# A minibinder against a Penicillium phosphotransferase domain

The surface covered by this binder belongs to an aminoglycoside phosphotransferase domain-containing protein from Penicillium. It comprises a helix, the loop that follows it, neighbouring strands and a stretch near the amino terminus, and it presents both nonpolar and charged side chains.

Target sequence: MTKFSSIAENLPDESVREMNFLDSSFFKEPSKSLPTPAQVRALSTDIHANPQPQPVVFEECEVFVKFGPYVTVAEAQCLWMIKRTFGNEIPVPEIFGWRVDEENYVFLYMELIQGQTLQDGWNELDS

Starting binder, 64 residues in three helices: NEKALELALAFFDAVEDQYSPEQVKENAEYWMKQVRRVIKEYPPDSPQGQNARVMLAALKKRLQ

Structure prediction before any mutation:
């Protein structure tokens, strides 16, 4: 009688190399596209020498990009899971998608957090 | 099970890129309350129950 749905079966498919979370706020404007891995690499000076390159910020479209040879899609799956389960009660950056490039570097695209947004709901209630 | 552990370990990597460890720790008890509420409301084999248990494991590890 016991049938266990594994947690993996309810997550975004990790084998997808170009994931767009079309229900995220980024894609509410259908003309928008995520910066490409090539655009991200062009702004990084240390991607080949540093196992944890510094994230790249695209302020105009408000996207924070974490990337590197040891970055995994599990981080994106975690952010996605939290948003769907807890909404704003656990305010994490919204995940927009990911890319895996020819060198198997993972690029995670998420909401750019400017300032104190982790506590925004709490602080707004207090004030 | 192996995926659940992977997600629990990934949680702090995912949030601490843009939030300080202090901000995460200061909110962890409030988040624990939200996690326990979901555990109470949903069957353990439901998506919500499974997800909440992943978060419980992550938060307990951080609060040690």
């Amino acid at each position: 009688m016991t049938k266990f749905s594994s947690i993996a079966e309810n997550l975004p498919d990790e084998s997808v190399r170009e994931m767009n979370f079309l229900d995220s706020s980024f894609f509410k404007e259908p003309s928008k596209s995520l910066p490409t891995p090539a655009q991200v690499r062009a702004l990084s000076t240390d991607i080949h020498a540093n196992p944890q390159p510094q994230p790249v910020v695209f302020e105009e479209c408000e996207v924070f990009v974490k990337f590197g040879p040891y970055v995994t899609v599990a981080e994106a799956q975690c952010l996605w899971m939290i948003k769907r389960t807890f909404g704003n009660e656990i305010p994490v950056p919204e995940i927009f998608g990911w890319r895996v490039d020819e060198e198997n570097y993972v690029f995670l695209y998420m909401e750019l957090i400017q300032g104190q947004t982790l506590q925004d709901g709490w602080n707004e209630l207090d004030s | 099970n192996e995926k659940a552990l992977e997600l629990a370990l990934a949680f702090f990597d995912a949030v601490e890129d843009q939030y300080s460890p202090e901000q995460v720790k200061e909110n962890a008890e409030y988040w624990m309350k939200q996690v326990r509420r979901v555990i109470k409301e949903y069957p353990p084999d439901s998506p919500q129950g499974q997800n909440a248990r992943v978060m419980l494991a992550a938060l307990k590890k951080r609060l040690q």

At the outset, the binder's first helix lies against the target helix bearing Ala74, Cys78 and Ile82, and the loop after it reaches target Phe64 and Lys66. The second and third helices cover the area around target Met81, Phe86 and Ile90. All structures and binding effects described here are predicted by computation, and none has been measured. Each variant is compared with its parent, the best design up to that point.

## The binder's loop and second helix

With Asp17Ser, the predicted association of the binder with the target improves. In the binder's loop, Asp17 forms a salt bridge with target Lys66 but also lies near the like charge of target Glu75. Serine keeps the contact with target Phe64 and hydrogen-bonds to Lys66 without carrying a charge. Relief of repulsion may help in this setting, although binder Asp45 and Ser46 also gain contact with target Phe4, so the cause is uncertain. This variant becomes the parent.

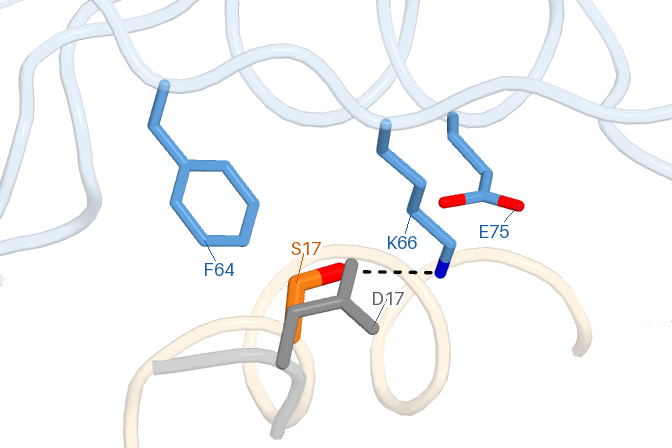
Asp17Ser beside target Phe64, Lys66 and Glu75, with the old side chain in gray, the new one in orange and target residues in blue. The close-ups each come from a single predicted structure, whose polar contacts are dashed; the text counts only contacts that most of the models share.

Following Asn27Met + Tyr30Lys, the binder is expected to hold the target more tightly. In the parent, Asn27 of the second helix has no steady partner, whereas methionine lies against target Ile90, Pro91 and Val92, a nonpolar stretch suited to its flexible side chain. Binder position 30 only grazes the target before and after. The pose shifts, bringing binder Leu7 against target Ala8 and Met81 and removing the hydrogen bond from Ser17 to target Lys66. Neither mutation can take the credit alone, and both are carried forward.

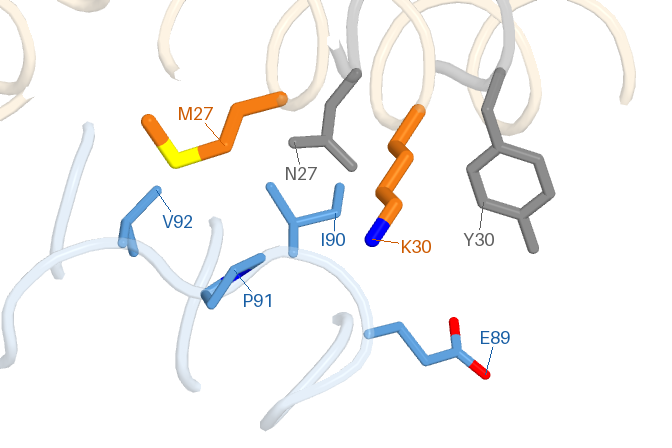
Asn27Met + Tyr30Lys near target Glu89, Ile90, Pro91 and Val92, with the old binder laid onto the new pose.

## Along the first helix and into the loop

The thing to know about Leu7Lys is that it greatly weakens the modelled interaction. Leu7 sits among target Ala8, Leu11, Gln77, Cys78 and Met81. Lysine still touches Leu11 and finds polar partners in target Glu14 and Gln77, but gives up the other packing. As the pose shifts, binder Lys3 loses its own bonds to those same partners. The new salt bridge thus appears merely to replace an existing one, at the cost of nonpolar contact. The parent stays.

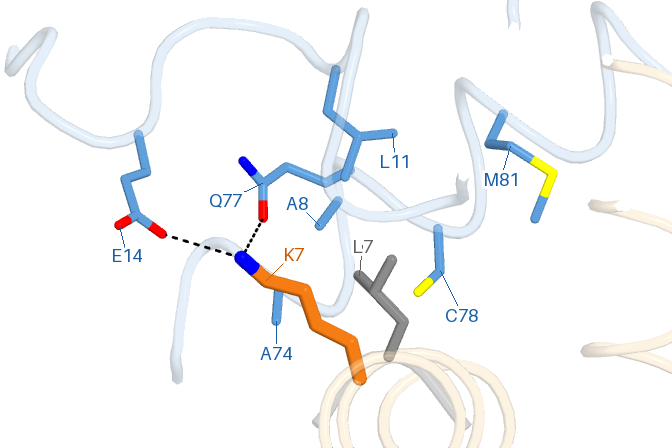
Leu7Lys among target Ala8, Leu11, Glu14, Gln77, Cys78 and Met81.

With Phe11Ser + Glu41Asp, the computed association deteriorates sharply, and the pair is dropped. The parent's Phe11 rests on target Cys78 and Ile82, while its Glu41, in the second helix, makes no lasting contact. The variant cannot be placed reliably on the target, so its contacts are unknown. Loss of the large hydrophobic ring is the likelier cause, though the two mutations are not tested separately.

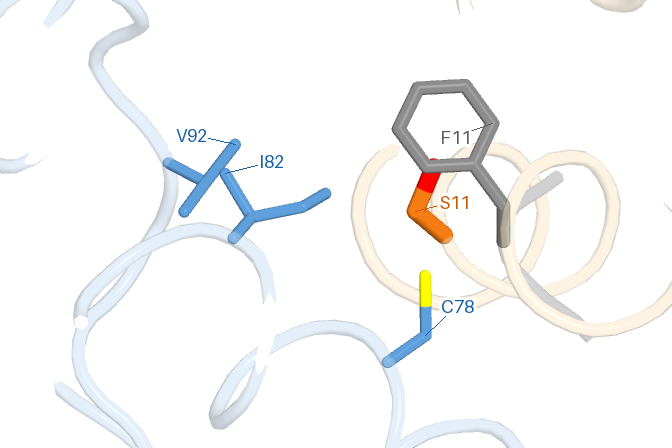
Phe11Ser with target Cys78, Ile82 and Val92.

Following Leu7Tyr, the binder is predicted to bind far less tightly. Tyrosine touches target Leu11 and Ala74 and hydrogen-bonds to Gln77, but loses leucine's contacts with Ala8, Cys78 and Met81. Binder Lys3 also loses its hold on target Leu11 and Gln77. A long ring with a polar tip seems a poor match for this largely nonpolar site, and leucine is retained.

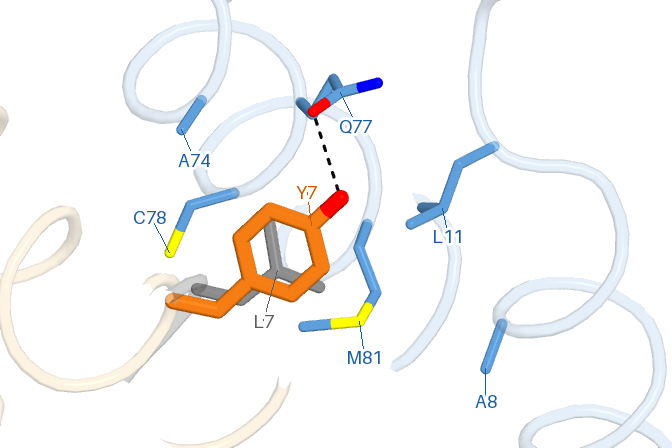
Leu7Tyr among target Ala8, Leu11, Ala74, Gln77, Cys78 and Met81.

Asp13Pro leaves the predicted interaction essentially alone. Near the end of the first helix, Asp13 touches target Glu75 and makes a backbone hydrogen bond to target Lys66. Proline preserves both and removes the negative charge beside Glu75. Any electrostatic relief may be small, or offset by the strain that proline usually brings to a helix. The mutation is not kept.

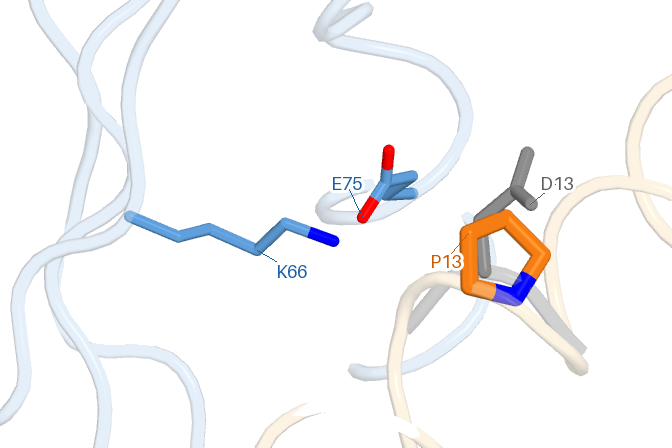
Asp13Pro beside target Lys66 and Glu75.

With Lys3Ile + Ala10Lys, the modelled association becomes much poorer. Binder Lys3 makes a salt bridge to target Glu14 and a hydrogen bond to Gln77. Isoleucine can form neither and only brushes target Ala8 and Leu11. At binder position 10, lysine keeps alanine's contacts with target Ala74 and Glu75, but forms no salt bridge with the glutamate. Lost polar bonds, added bulk or both could be responsible, and the parent stands.

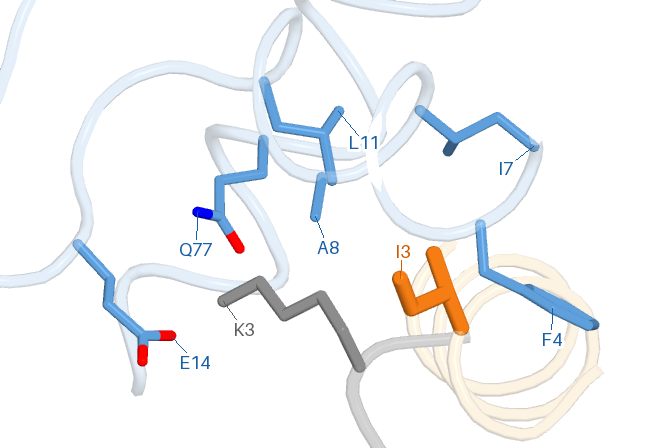
Lys3Ile near target Ala8, Leu11, Glu14 and Gln77.

Following Ser17Asp, the binder is expected to bind about as tightly as the parent. Restoring aspartate brings back both the salt bridge to target Lys66 and the nearby like charge of target Glu75, which may roughly cancel. Serine's earlier advantage therefore seems to depend on context, and in this parent it no longer hydrogen-bonds to Lys66. Ser17 remains.

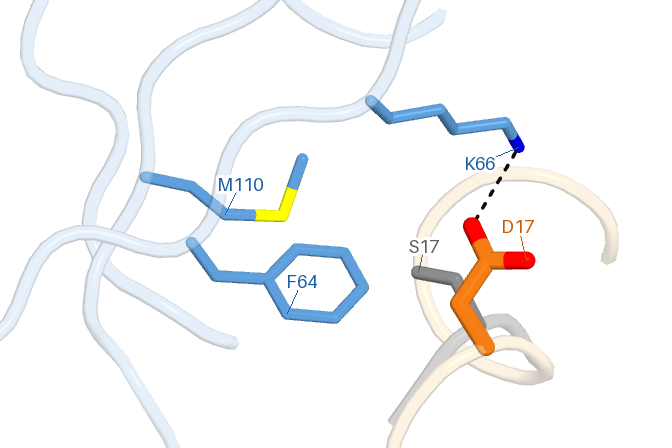
Ser17Asp beside target Phe64, Lys66 and Met110.

## Around target Met81, Ile82 and the following loop

The main point about Trp31Phe is that it strengthens the predicted interaction. From the second helix, Trp31 meets a hydrophobic patch of target Cys78, Met81, Ile82, Phe86 and Ile90. Phenylalanine keeps all of these but Cys78. Meanwhile binder Gln34 settles against target Glu89 and Ile90, and binder Val38 against Phe86, although Met27 lets go of target Ile90 and Pro91. The smaller ring plausibly lets the later turns of the helix seat more closely. This variant becomes the parent.

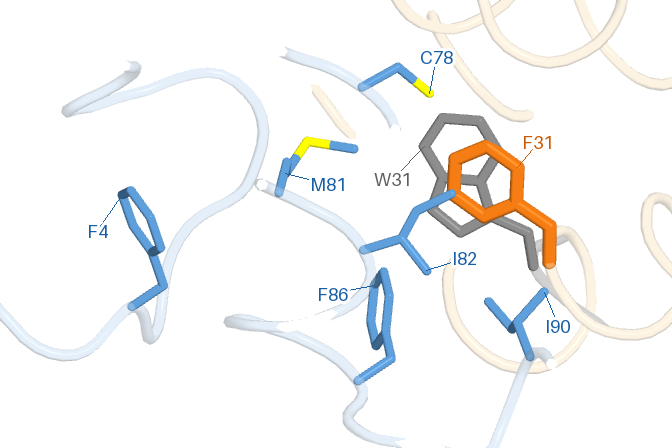
Trp31Phe against target Cys78, Met81, Ile82, Phe86 and Ile90.

With Phe11Trp, the computed association deteriorates. Tryptophan meets target Cys78 and Ile82 just as phenylalanine does, but binder Phe31 loses target Met81, and binder Tyr19 loses its hydrogen bond to the backbone of target Pro91. The larger ring gains no new partner and may push its neighbours out of place. Phe11 is retained.

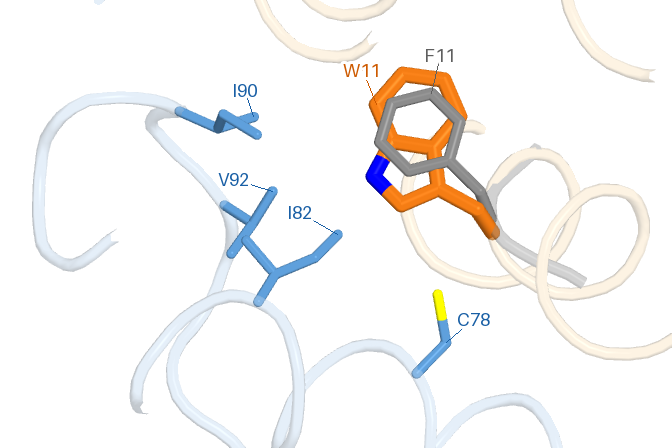
Phe11Trp with target Cys78, Ile82, Ile90 and Val92.

Following Ser20Met + Met55Glu, predicted binding is far weaker, and neither mutation is kept. Binder position 20, in the loop, has no stable target contact with either side chain. Met55, in the third helix, lies against target Ile7, Ala8 and Met81, whereas glutamate leaves that patch and only skims Phe4. Binder Asn51 also loses its hydrogen bond to the backbone of target Ile7. The contacts point to the cost of a charge at a nonpolar site, though the pairing leaves this unproven.

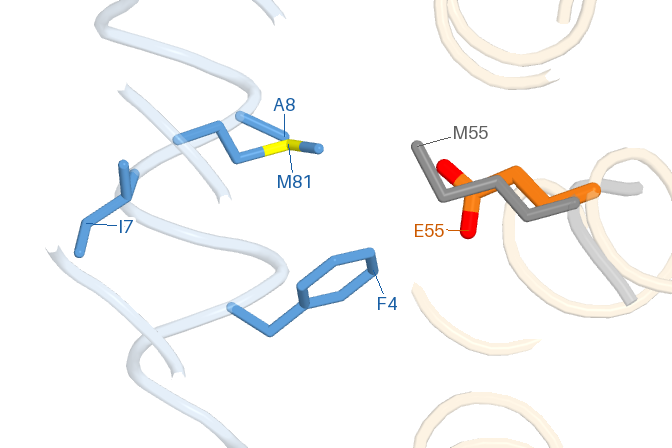
Met55Glu near target Phe4, Ile7, Ala8 and Met81.

Gln34Asn makes little difference to the modelled interaction. In the second helix, glutamine stretches across target Phe86, Glu89 and Ile90. Asparagine, one methylene shorter, keeps Phe86 and hydrogen-bonds to Glu89 but no longer reaches Ile90. The exchange of packing for a polar bond appears to be even, and the parent is unchanged.

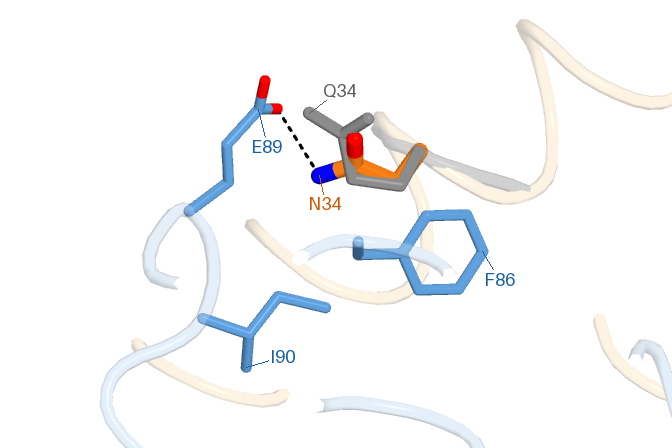
Gln34Asn beside target Phe86, Glu89 and Ile90.

With Glu16Lys + Met27Asn, the predicted association holds. Binder position 16, at the end of the first helix, has no regular partner with either charge. Met27 touches only target Val92 in this parent; asparagine instead meets Pro91 and hydrogen-bonds to its backbone, and binder Lys30 also comes against that proline. Methionine thus seems dispensable here, unless the charge reversal masks a loss. The pair is not adopted.

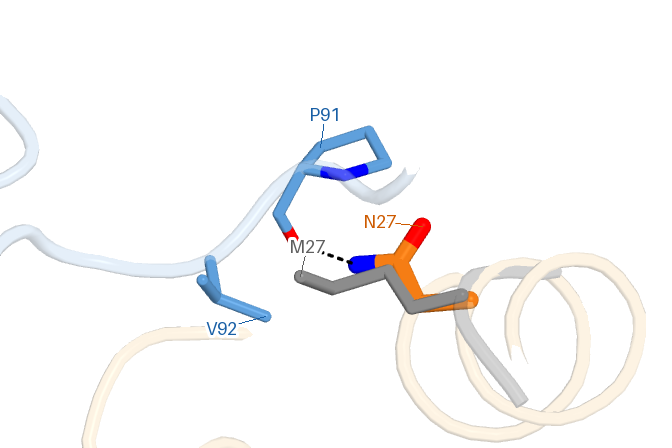
Met27Asn beside target Pro91 and Val92.

## The face around target Ala74 and Cys78

Following Ala10Ile, the binder is expected to bind less tightly. Alanine sits against target Ala74 and Glu75, and isoleucine extends that contact to Cys78. Elsewhere, binder Arg37 gains a salt bridge to target Glu89, but binder Asp13 and Phe31 lose their packing with target Glu75 and Met81, respectively. A branched side chain may act as a wedge where the helices approach closely, so that extra local contact costs fit elsewhere. Ala10 stays.

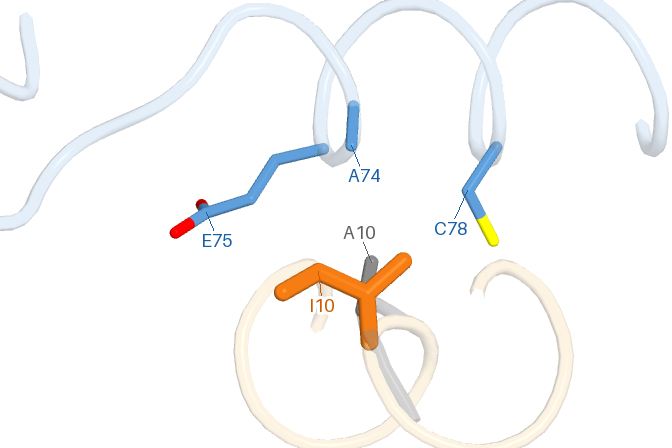
Ala10Ile against target Ala74, Glu75 and Cys78.

What matters about Leu7Phe + Gln48Asp is that it severely weakens the computed interaction. Phenylalanine keeps much of leucine's site but loses target Ala8 and Ala74, while binder Phe11 parts from target Cys78 and binder Phe31 from Met81. In the third helix, Asp48 gains contact with target Phe4 and hydrogen bonds to Ser5, where glutamine made only glancing contact. Crowding by the ring would agree with the tyrosine result, but a contribution from Asp48 cannot be excluded. Both are discarded.

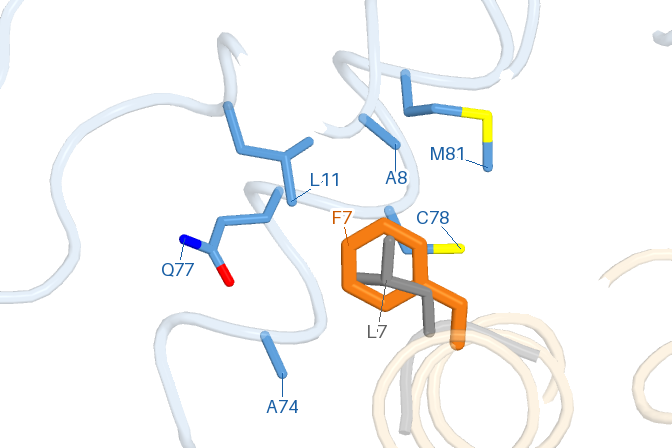
Leu7Phe among target Ala8, Leu11, Ala74, Gln77, Cys78 and Met81.

With Leu7Ile + Lys30Glu, the modelled association stays about level. Isoleucine retains all of leucine's partners except target Ala8, suggesting that the site accepts another aliphatic residue of the same size. At binder position 30, where lysine scarcely meets the target, glutamate touches Ile90 but approaches the like charge of target Glu89. The combination offers no net gain, so the parent is retained.

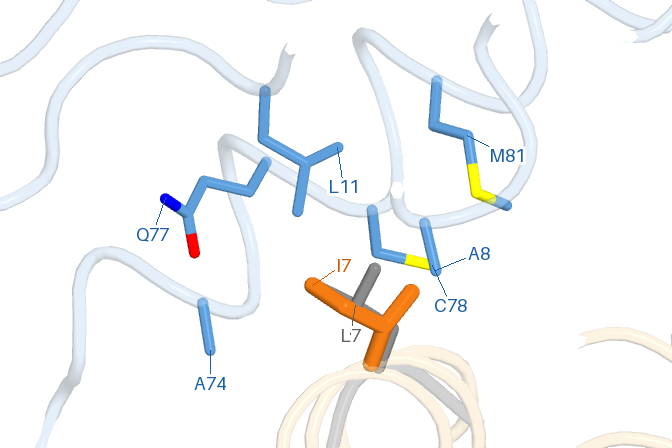
Leu7Ile among target Ala8, Leu11, Ala74, Gln77, Cys78 and Met81.

## The loop and the start of the first helix

Following Ser17Asp, now in the parent carrying Phe31, predicted binding is about as tight as before. Both side chains touch target Phe64, and aspartate again adds a salt bridge to Lys66, this time without a close approach to Glu75. The contacts do not explain why this brings no benefit. Serine is kept.

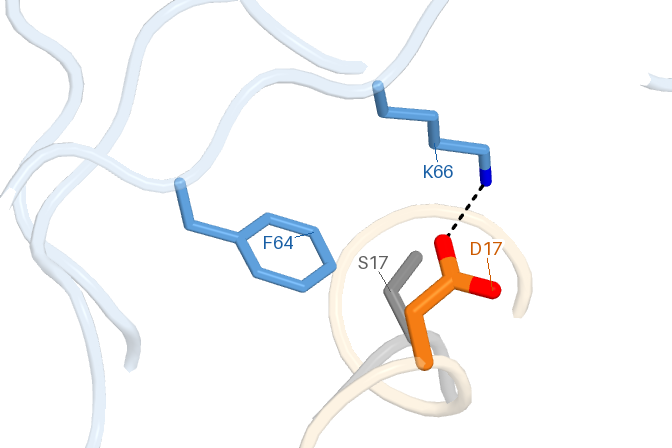
Ser17Asp beside target Phe64 and Lys66.

Tyr19His leaves the computed interaction much as it is. From the binder's loop, tyrosine touches target Pro93, Ile113 and Thr117 and hydrogen-bonds to the backbone of Pro91. The smaller histidine keeps only Pro93 and Ile113, which suggests that ring contact with these residues suffices. The mutation is not carried forward.

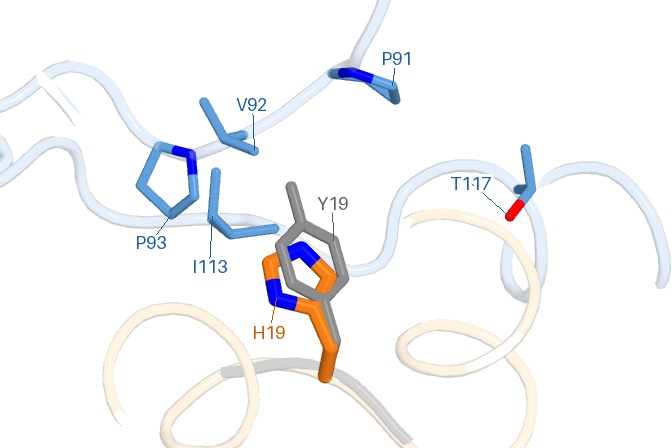
Tyr19His near target Pro91, Val92, Pro93, Ile113 and Thr117.

With Glu6Leu, the association is predicted to hold. Glu6, in the first helix, touches target Ala74 and lies near the like charge of target Glu14. Leucine removes that repulsion but makes no persistent contact of its own. The two effects may be minor or may cancel, and the parent stays.

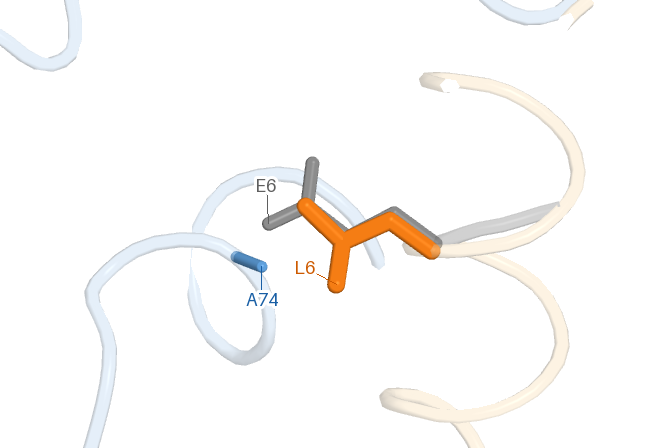
Glu6Leu near target Ala74.

## The interface as a whole

The best design carries Asp17Ser + Asn27Met + Tyr30Lys + Trp31Phe. It is predicted to bind far better than the starting design, and its interface is modelled with confidence.

Final binder sequence: NEKALELALAFFDAVESQYSPEQVKEMAEKFMKQVRRVIKEYPPDSPQGQNARVMLAALKKRLQ

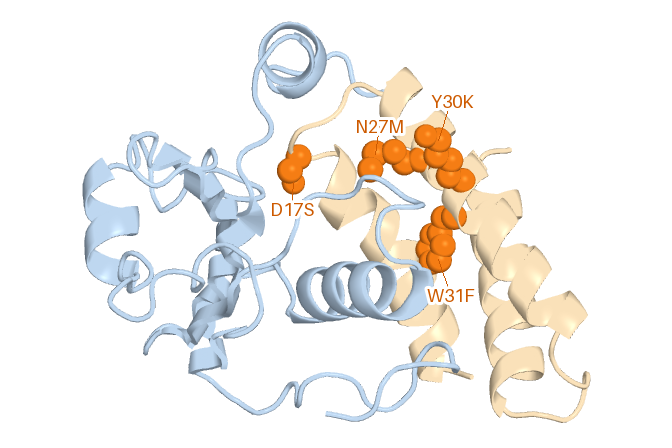
The final complex, with the target in pale blue, the binder in pale orange and the side chains that differ from the start as orange spheres.

The predictions favor closely fitted nonpolar side chains over target Cys78, Met81, Ile82 and their neighbours. On the binder, this means leucine or perhaps isoleucine at position 7, a small residue such as alanine at 10, and phenylalanine in preference to tryptophan at both 11 and 31. Paired mutations also suggest keeping Met55 against the target's amino-terminal stretch and Lys3 within reach of target Glu14 and Gln77. Met27 with Lys30 is favored over the starting pair, although both positions tolerate alternatives, as do 6, 13, 17, 19 and 34.

The changes to avoid, by these predictions, are charge or an aromatic ring at binder position 7, added bulk at 10 or 11, and probably a small polar residue at 11 or an acid at 55. In these variants, new hydrogen bonds and salt bridges do not make up for disturbed packing at the centre of the interface.